# A minibinder against a C-type lysozyme inhibitor domain

The surface we are looking at is a stretch of beta strands and neighbouring loops, where greasy side chains mix with polar and charged ones. It belongs to a C-type lysozyme inhibitor domain-containing protein from Bacteroidota.

Here is the target: MRHTYLFVLLTFVATSISTSCIKEKETQPMSCVLETANAVFTEASIEVTYTLEVSGDYQVASFYYYDETGKVIIENPTGPSSITVALTNQKLLKAGAEGSVKTGAMKVSYTAQTNTNLYTGSDQCVQTTQ

And here is the 88-residue starting binder: NNFYYDAEDERFLEDMERKMENILEDFVEFYRRHPPGAGRRLIDEFEDMFYNLYRAAQRNLRNNPRLQAEFEALFDYYFSQFLAILQQ

Every structure and every effect on binding was computed, judged from a predicted interface and not measured. Each mutant carried one swap in the binder and was compared with the baseline, the best design up to that point.

## The loop and its flanking helices

We began with His34Phe, in the loop between the binder's first two helices. The starting design could not be placed reliably on the target, so the histidine had no contacts to speak of. This mutant was a far better predicted binder and became the baseline. The phenylalanine rested against the target's Gln90, and its nonpolar ring may have given the loop a foothold.

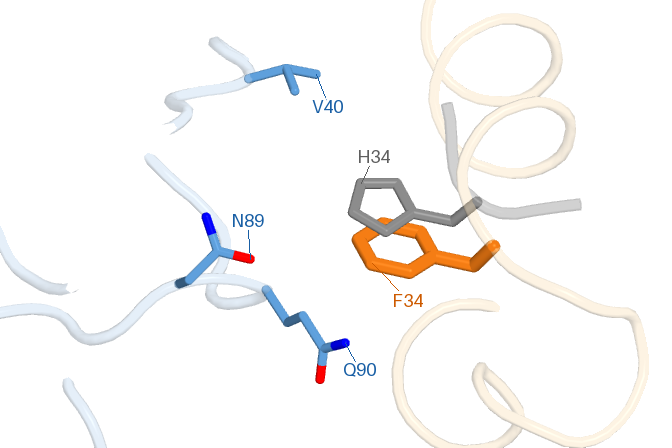
His34Phe with target Val40, Asn89 and Gln90, showing the old side chain in gray, the new one in orange and target residues in blue. These views use one predicted model apiece and draw its polar contacts as dashes; the text counts only contacts that most of the models share.

Asn60Arg changed a second-helix residue that hydrogen-bonded to the target's Ser31 and Glu98. The swap was predicted to weaken binding greatly. Arginine only grazed Ser31, and the binder's Phe12 lost target Val33. A nearby glutamate might seem to invite arginine, but the site probably needs the asparagine's particular fit.

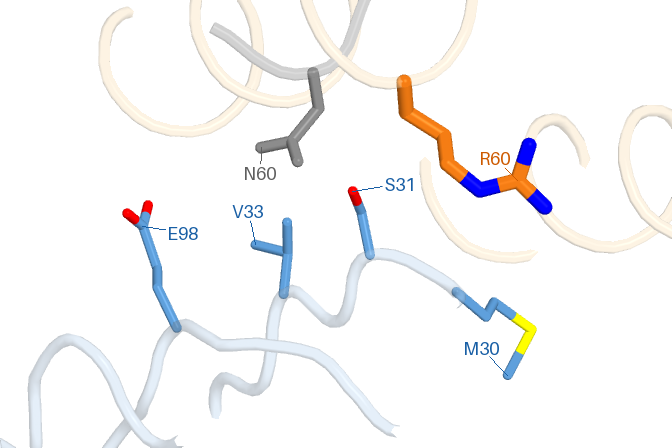
Asn60Arg with target Met30, Ser31, Val33 and Glu98.

On the same helix, Met49Leu replaced a side chain lying against the target's Leu92 and Lys94. The calculation was indifferent, and methionine stayed. Leucine kept both neighbours and added Tyr66, while contacts elsewhere came and went. One greasy side chain apparently served about as well as the other.

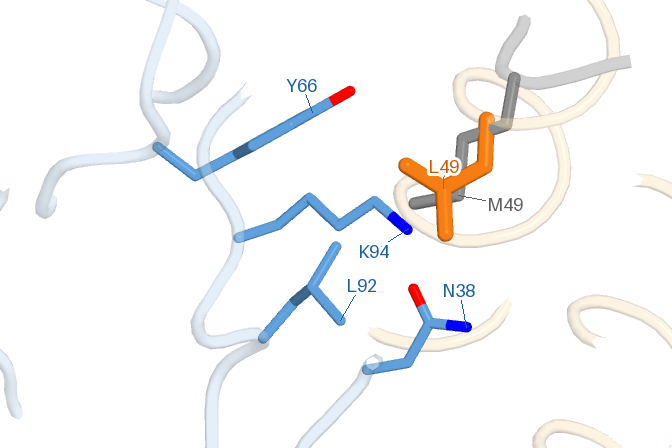
Met49Leu with target Asn38, Tyr66, Leu92 and Lys94.

Over on the first helix, Phe12Ile removed a ring that sat on the target's Val33. The result was a much poorer predicted binder. Isoleucine left Val33 and merely brushed Ser31, and contacts farther along the helix disappeared too. The shorter, branched side chain probably lacked the reach.

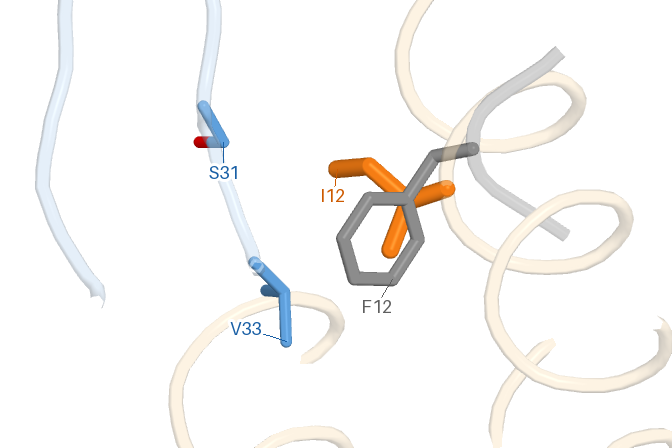
Phe12Ile with target Ser31 and Val33.

Glu45Trp came next, where the second helix leaned on the target's Tyr66 and Leu92. The calculation strongly disfavored it. Tryptophan kept those contacts and added Gly70 and Lys91, but the binder's Phe30 and Leu42 both came off Leu92. The big ring seems to have gained surface at its neighbours' expense.

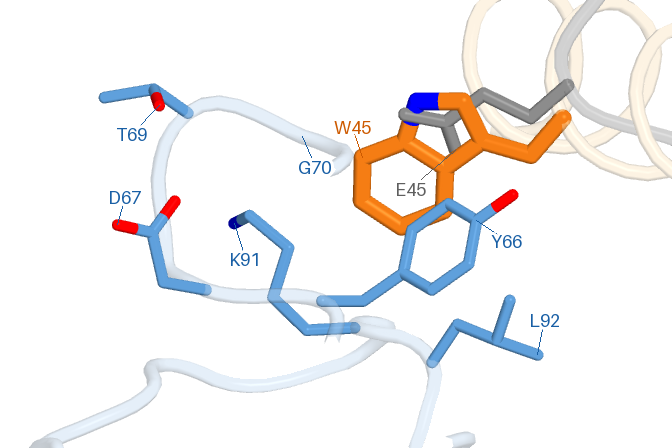
Glu45Trp with target Tyr66, Gly70, Lys91 and Leu92 among the residues drawn.

## Around the target's Asn38, Val40 and Leu92

Glu29Tyr altered a first-helix residue that only skimmed the target's Val40. It was predicted to be very harmful. Tyrosine did settle against Val40, but the whole binder shifted, and its Asp26 lost a hydrogen bond to target Asn38. The local gain may have cost the wider alignment.

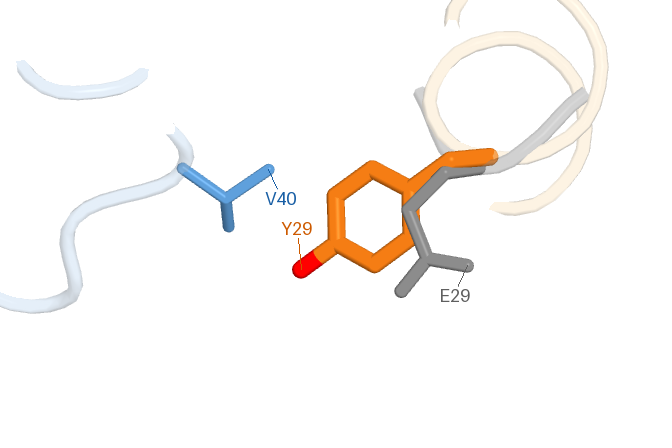
Glu29Tyr with target Val40.

Glu29Val put a smaller residue at that same glancing contact. This was a poorer predicted binder, though the drop was less severe. Valine made no lasting contact, and the bond from Asp26 to the target's Asn38 went again. Bulk alone cannot explain both mutants; perhaps glutamate's charge or helical preference helps hold this segment in position.

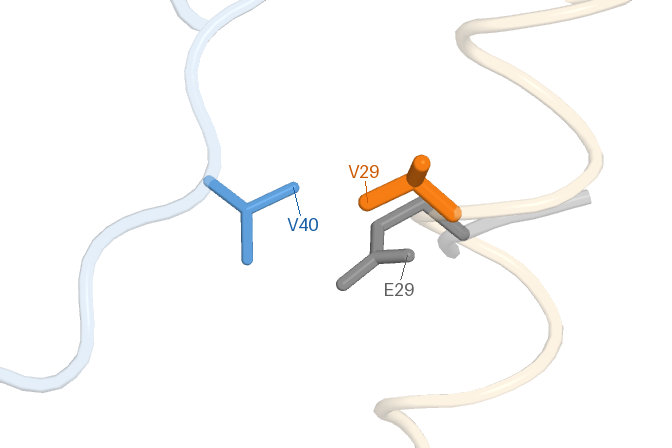
Glu29Val with target Val40.

One residue along, Phe30His changed a ring nestled among the target's Asn38, Ala39, Val40 and Leu92. Predicted binding fell sharply. The binder no longer had a dependable placement at all, suggesting that a smaller, more polar ring could not fill this largely nonpolar patch.

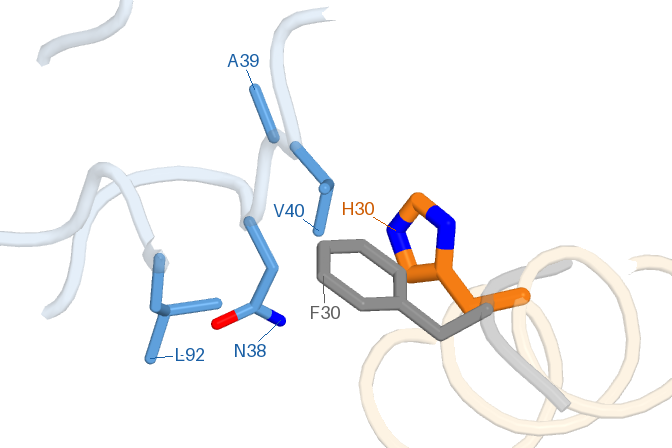
Phe30His with target Asn38, Ala39, Val40 and Leu92.

Arg41Asp reversed a charge on the second helix, where arginine sat close to the target's similarly positive Lys91. You might expect that to relieve repulsion, but the calculation disfavored it. Aspartate found no steady partner, and the salt bridge from binder Asp48 to target Lys71 was lost. The contacts do not really tell us why.

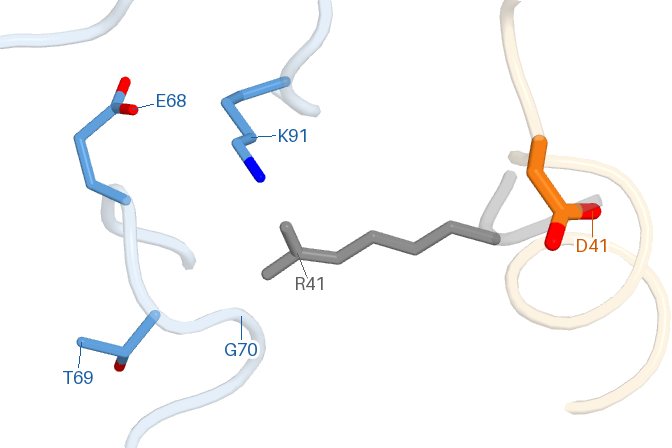
Arg41Asp with target Glu68, Thr69, Gly70 and Lys91.

Phe46Ile took out a second-helix ring that touched the target's Asn38 and Leu92. This swap was predicted to weaken binding severely, and the binder's position became uncertain. Isoleucine is hydrophobic too, so the ring's size and shape were probably what counted.

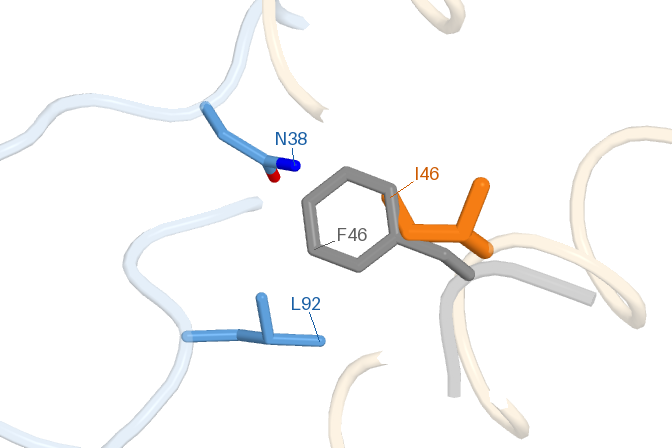
Phe46Ile with target Asn38 and Leu92.

Phe30Met returned to the ring among the target's Asn38, Ala39, Val40 and Leu92. It gave a far poorer predicted binder. Methionine held Val40 and Leu92 but let go of the others, and binder Asp26 lost its bond to Asn38. Taken with histidine, this suggests the position needs something both broad and nonpolar.

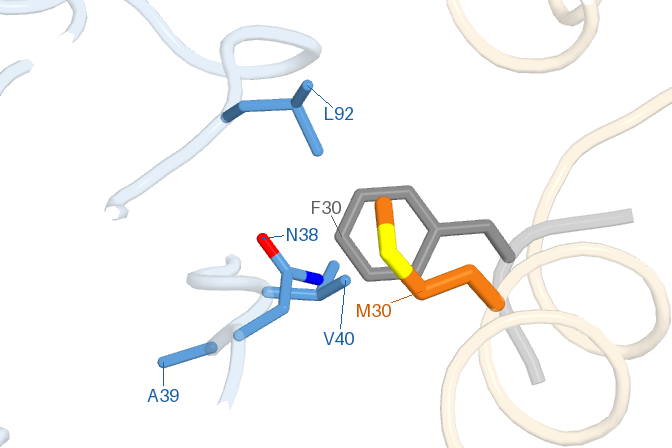
Phe30Met with target Asn38, Ala39, Val40 and Leu92.

Met49Gln put an amide where methionine lay against the target's Leu92 and Lys94. It was predicted to strengthen binding, and this mutant became the baseline, with Phe34 retained. Glutamine gave up Leu92 but stayed against Lys94 and hydrogen-bonded to both Lys94 and Asn38. The binder's Asn52 also gained a bond to target Glu35. The likely advantage was satisfying polar partners that neither methionine nor leucine had bonded to.

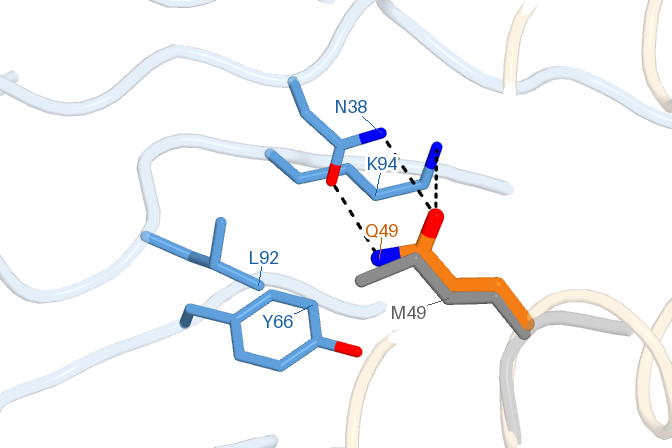
Met49Gln with target Asn38, Tyr66, Leu92 and Lys94.

## The rim and the target's Ser31 strand

At the binder's N-terminus, Asn1Asp changed a residue in faint contact with the target's Lys25. The swap was predicted to be harmless but no help, and it was not kept. Aspartate formed no steady contact, and binder Tyr4 slipped off Lys25. A chain end may be too mobile to hold a salt bridge.

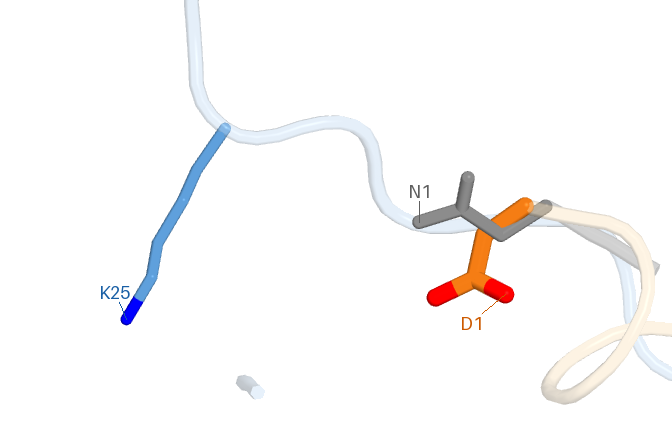
Asn1Asp with target Lys25.

Ala38Lys sat early in the binder's second helix, where alanine had no regular contact with the target. Predicted binding hardly moved, so the baseline stood. Lysine found no partner either, presumably remaining in solvent.

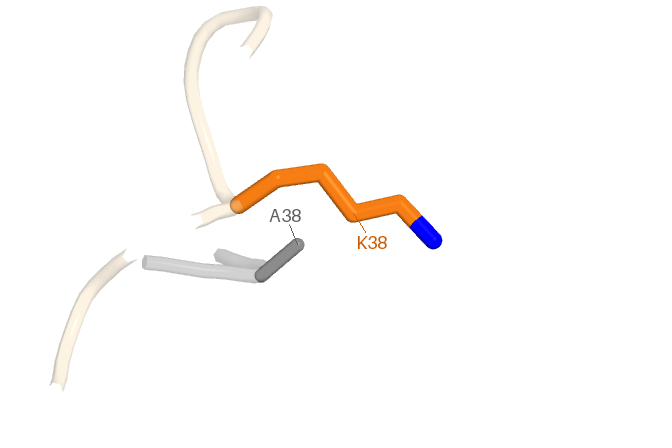
Ala38Lys, with no target residue near enough to draw.

Glu8Tyr replaced a first-helix residue that lay against the target's Met30 and hydrogen-bonded to the backbone of Ser31. The calculation favored neither version, and glutamate remained. Tyrosine kept Met30 and bonded to Gln127 instead, which looks like an even trade.

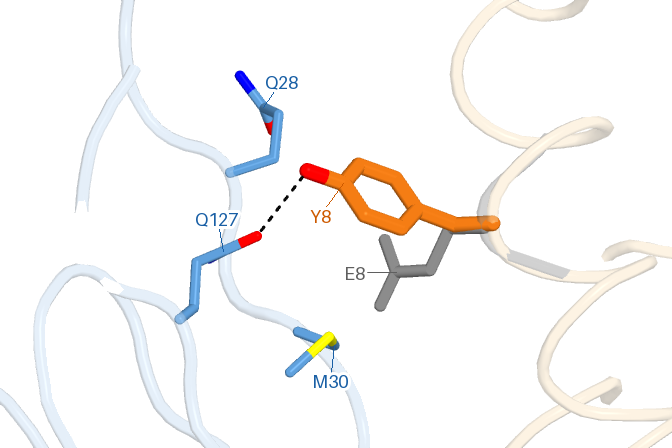
Glu8Tyr with target Gln28, Met30 and Gln127, the old binder laid onto the new pose.

Asn60Asp turned the amide that bonded to the target's Ser31 and Glu98 into an acid of nearly the same shape. It was predicted to do considerable harm. Aspartate kept the bond to Ser31 but lost Glu98, and the binder's Tyr4 and Glu8 came away from the target. Aspartate cannot normally donate a hydrogen bond and would repel glutamate. With the arginine result, this points to a need for a compact, neutral donor.

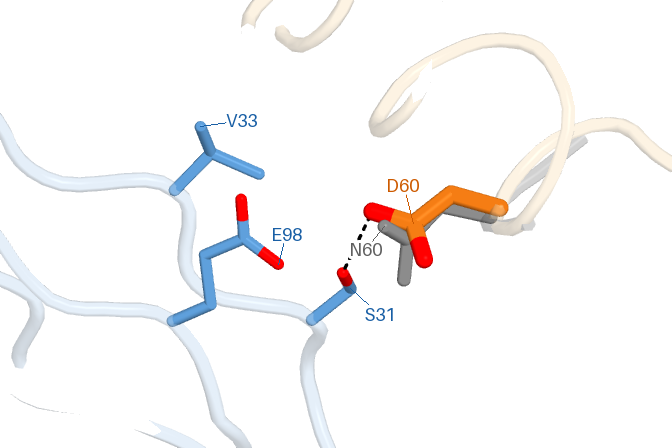
Asn60Asp with target Ser31, Val33 and Glu98.

Arg33Lys made a conservative change at the end of the first helix, where arginine just brushed the target's Val40. It was an equally good predicted binder and was not adopted. Lysine made no consistent contact, so that light touch probably contributed little.

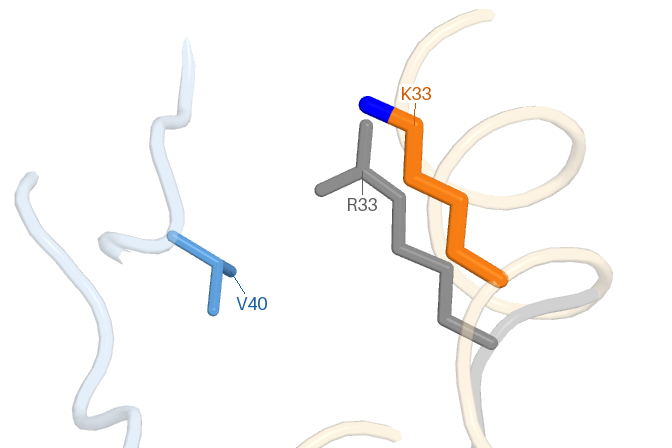
Arg33Lys with target Val40.

Arg33Leu removed the charge from that same position beside the target's Val40. The calculation again saw no real difference, and arginine stayed. Leucine did not engage Val40, and binder Tyr4 and Glu8 lost their contacts at no apparent cost. Neither charge nor greasiness seemed to matter much here.

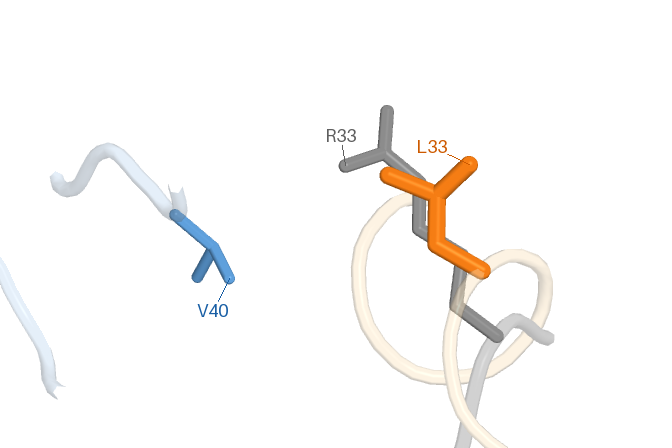
Arg33Leu with target Val40.

## The whole interface

The best design carried His34Phe and Met49Gln. It was a far better predicted binder than the start, with a confidently modelled interface.

Here is its sequence: NNFYYDAEDERFLEDMERKMENILEDFVEFYRRFPPGAGRRLIDEFEDQFYNLYRAAQRNLRNNPRLQAEFEALFDYYFSQFLAILQQ

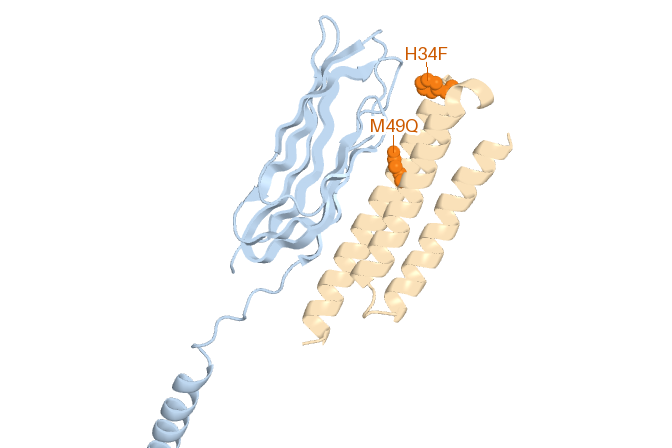
The final complex, with the target in pale blue, the binder in pale orange and the side chains that differ from the start as orange spheres.

So what does this target want? The predictions favored phenylalanine at four binder positions: 12 against the target's Val33, 30 against Val40, 34 against Val40 and Gln90, and 46 against Asn38 and Leu92. Every smaller or more polar residue compared at those positions was disfavored.

They also favored well-placed amides, with binder Gln49 bonding to the target's Asn38 and Lys94, and binder Asn60 to Ser31 and Glu98. The model showed further support from binder Asp26 bonding to target Asn38, and from salt bridges joining binder Lys19, Asp48 and Arg59 to target Asp123, Lys71 and Glu98 respectively, though those binder residues were never swapped.

Binder positions 1, 8, 33 and 38 tolerated the changes tried. Elsewhere, the predictions argued against a bulky ring at 45, tyrosine or valine for Glu29, aspartate for Arg41, and either charge at 60. They favored a side chain that fitted its own spot while leaving the rest of both helices seated on the target.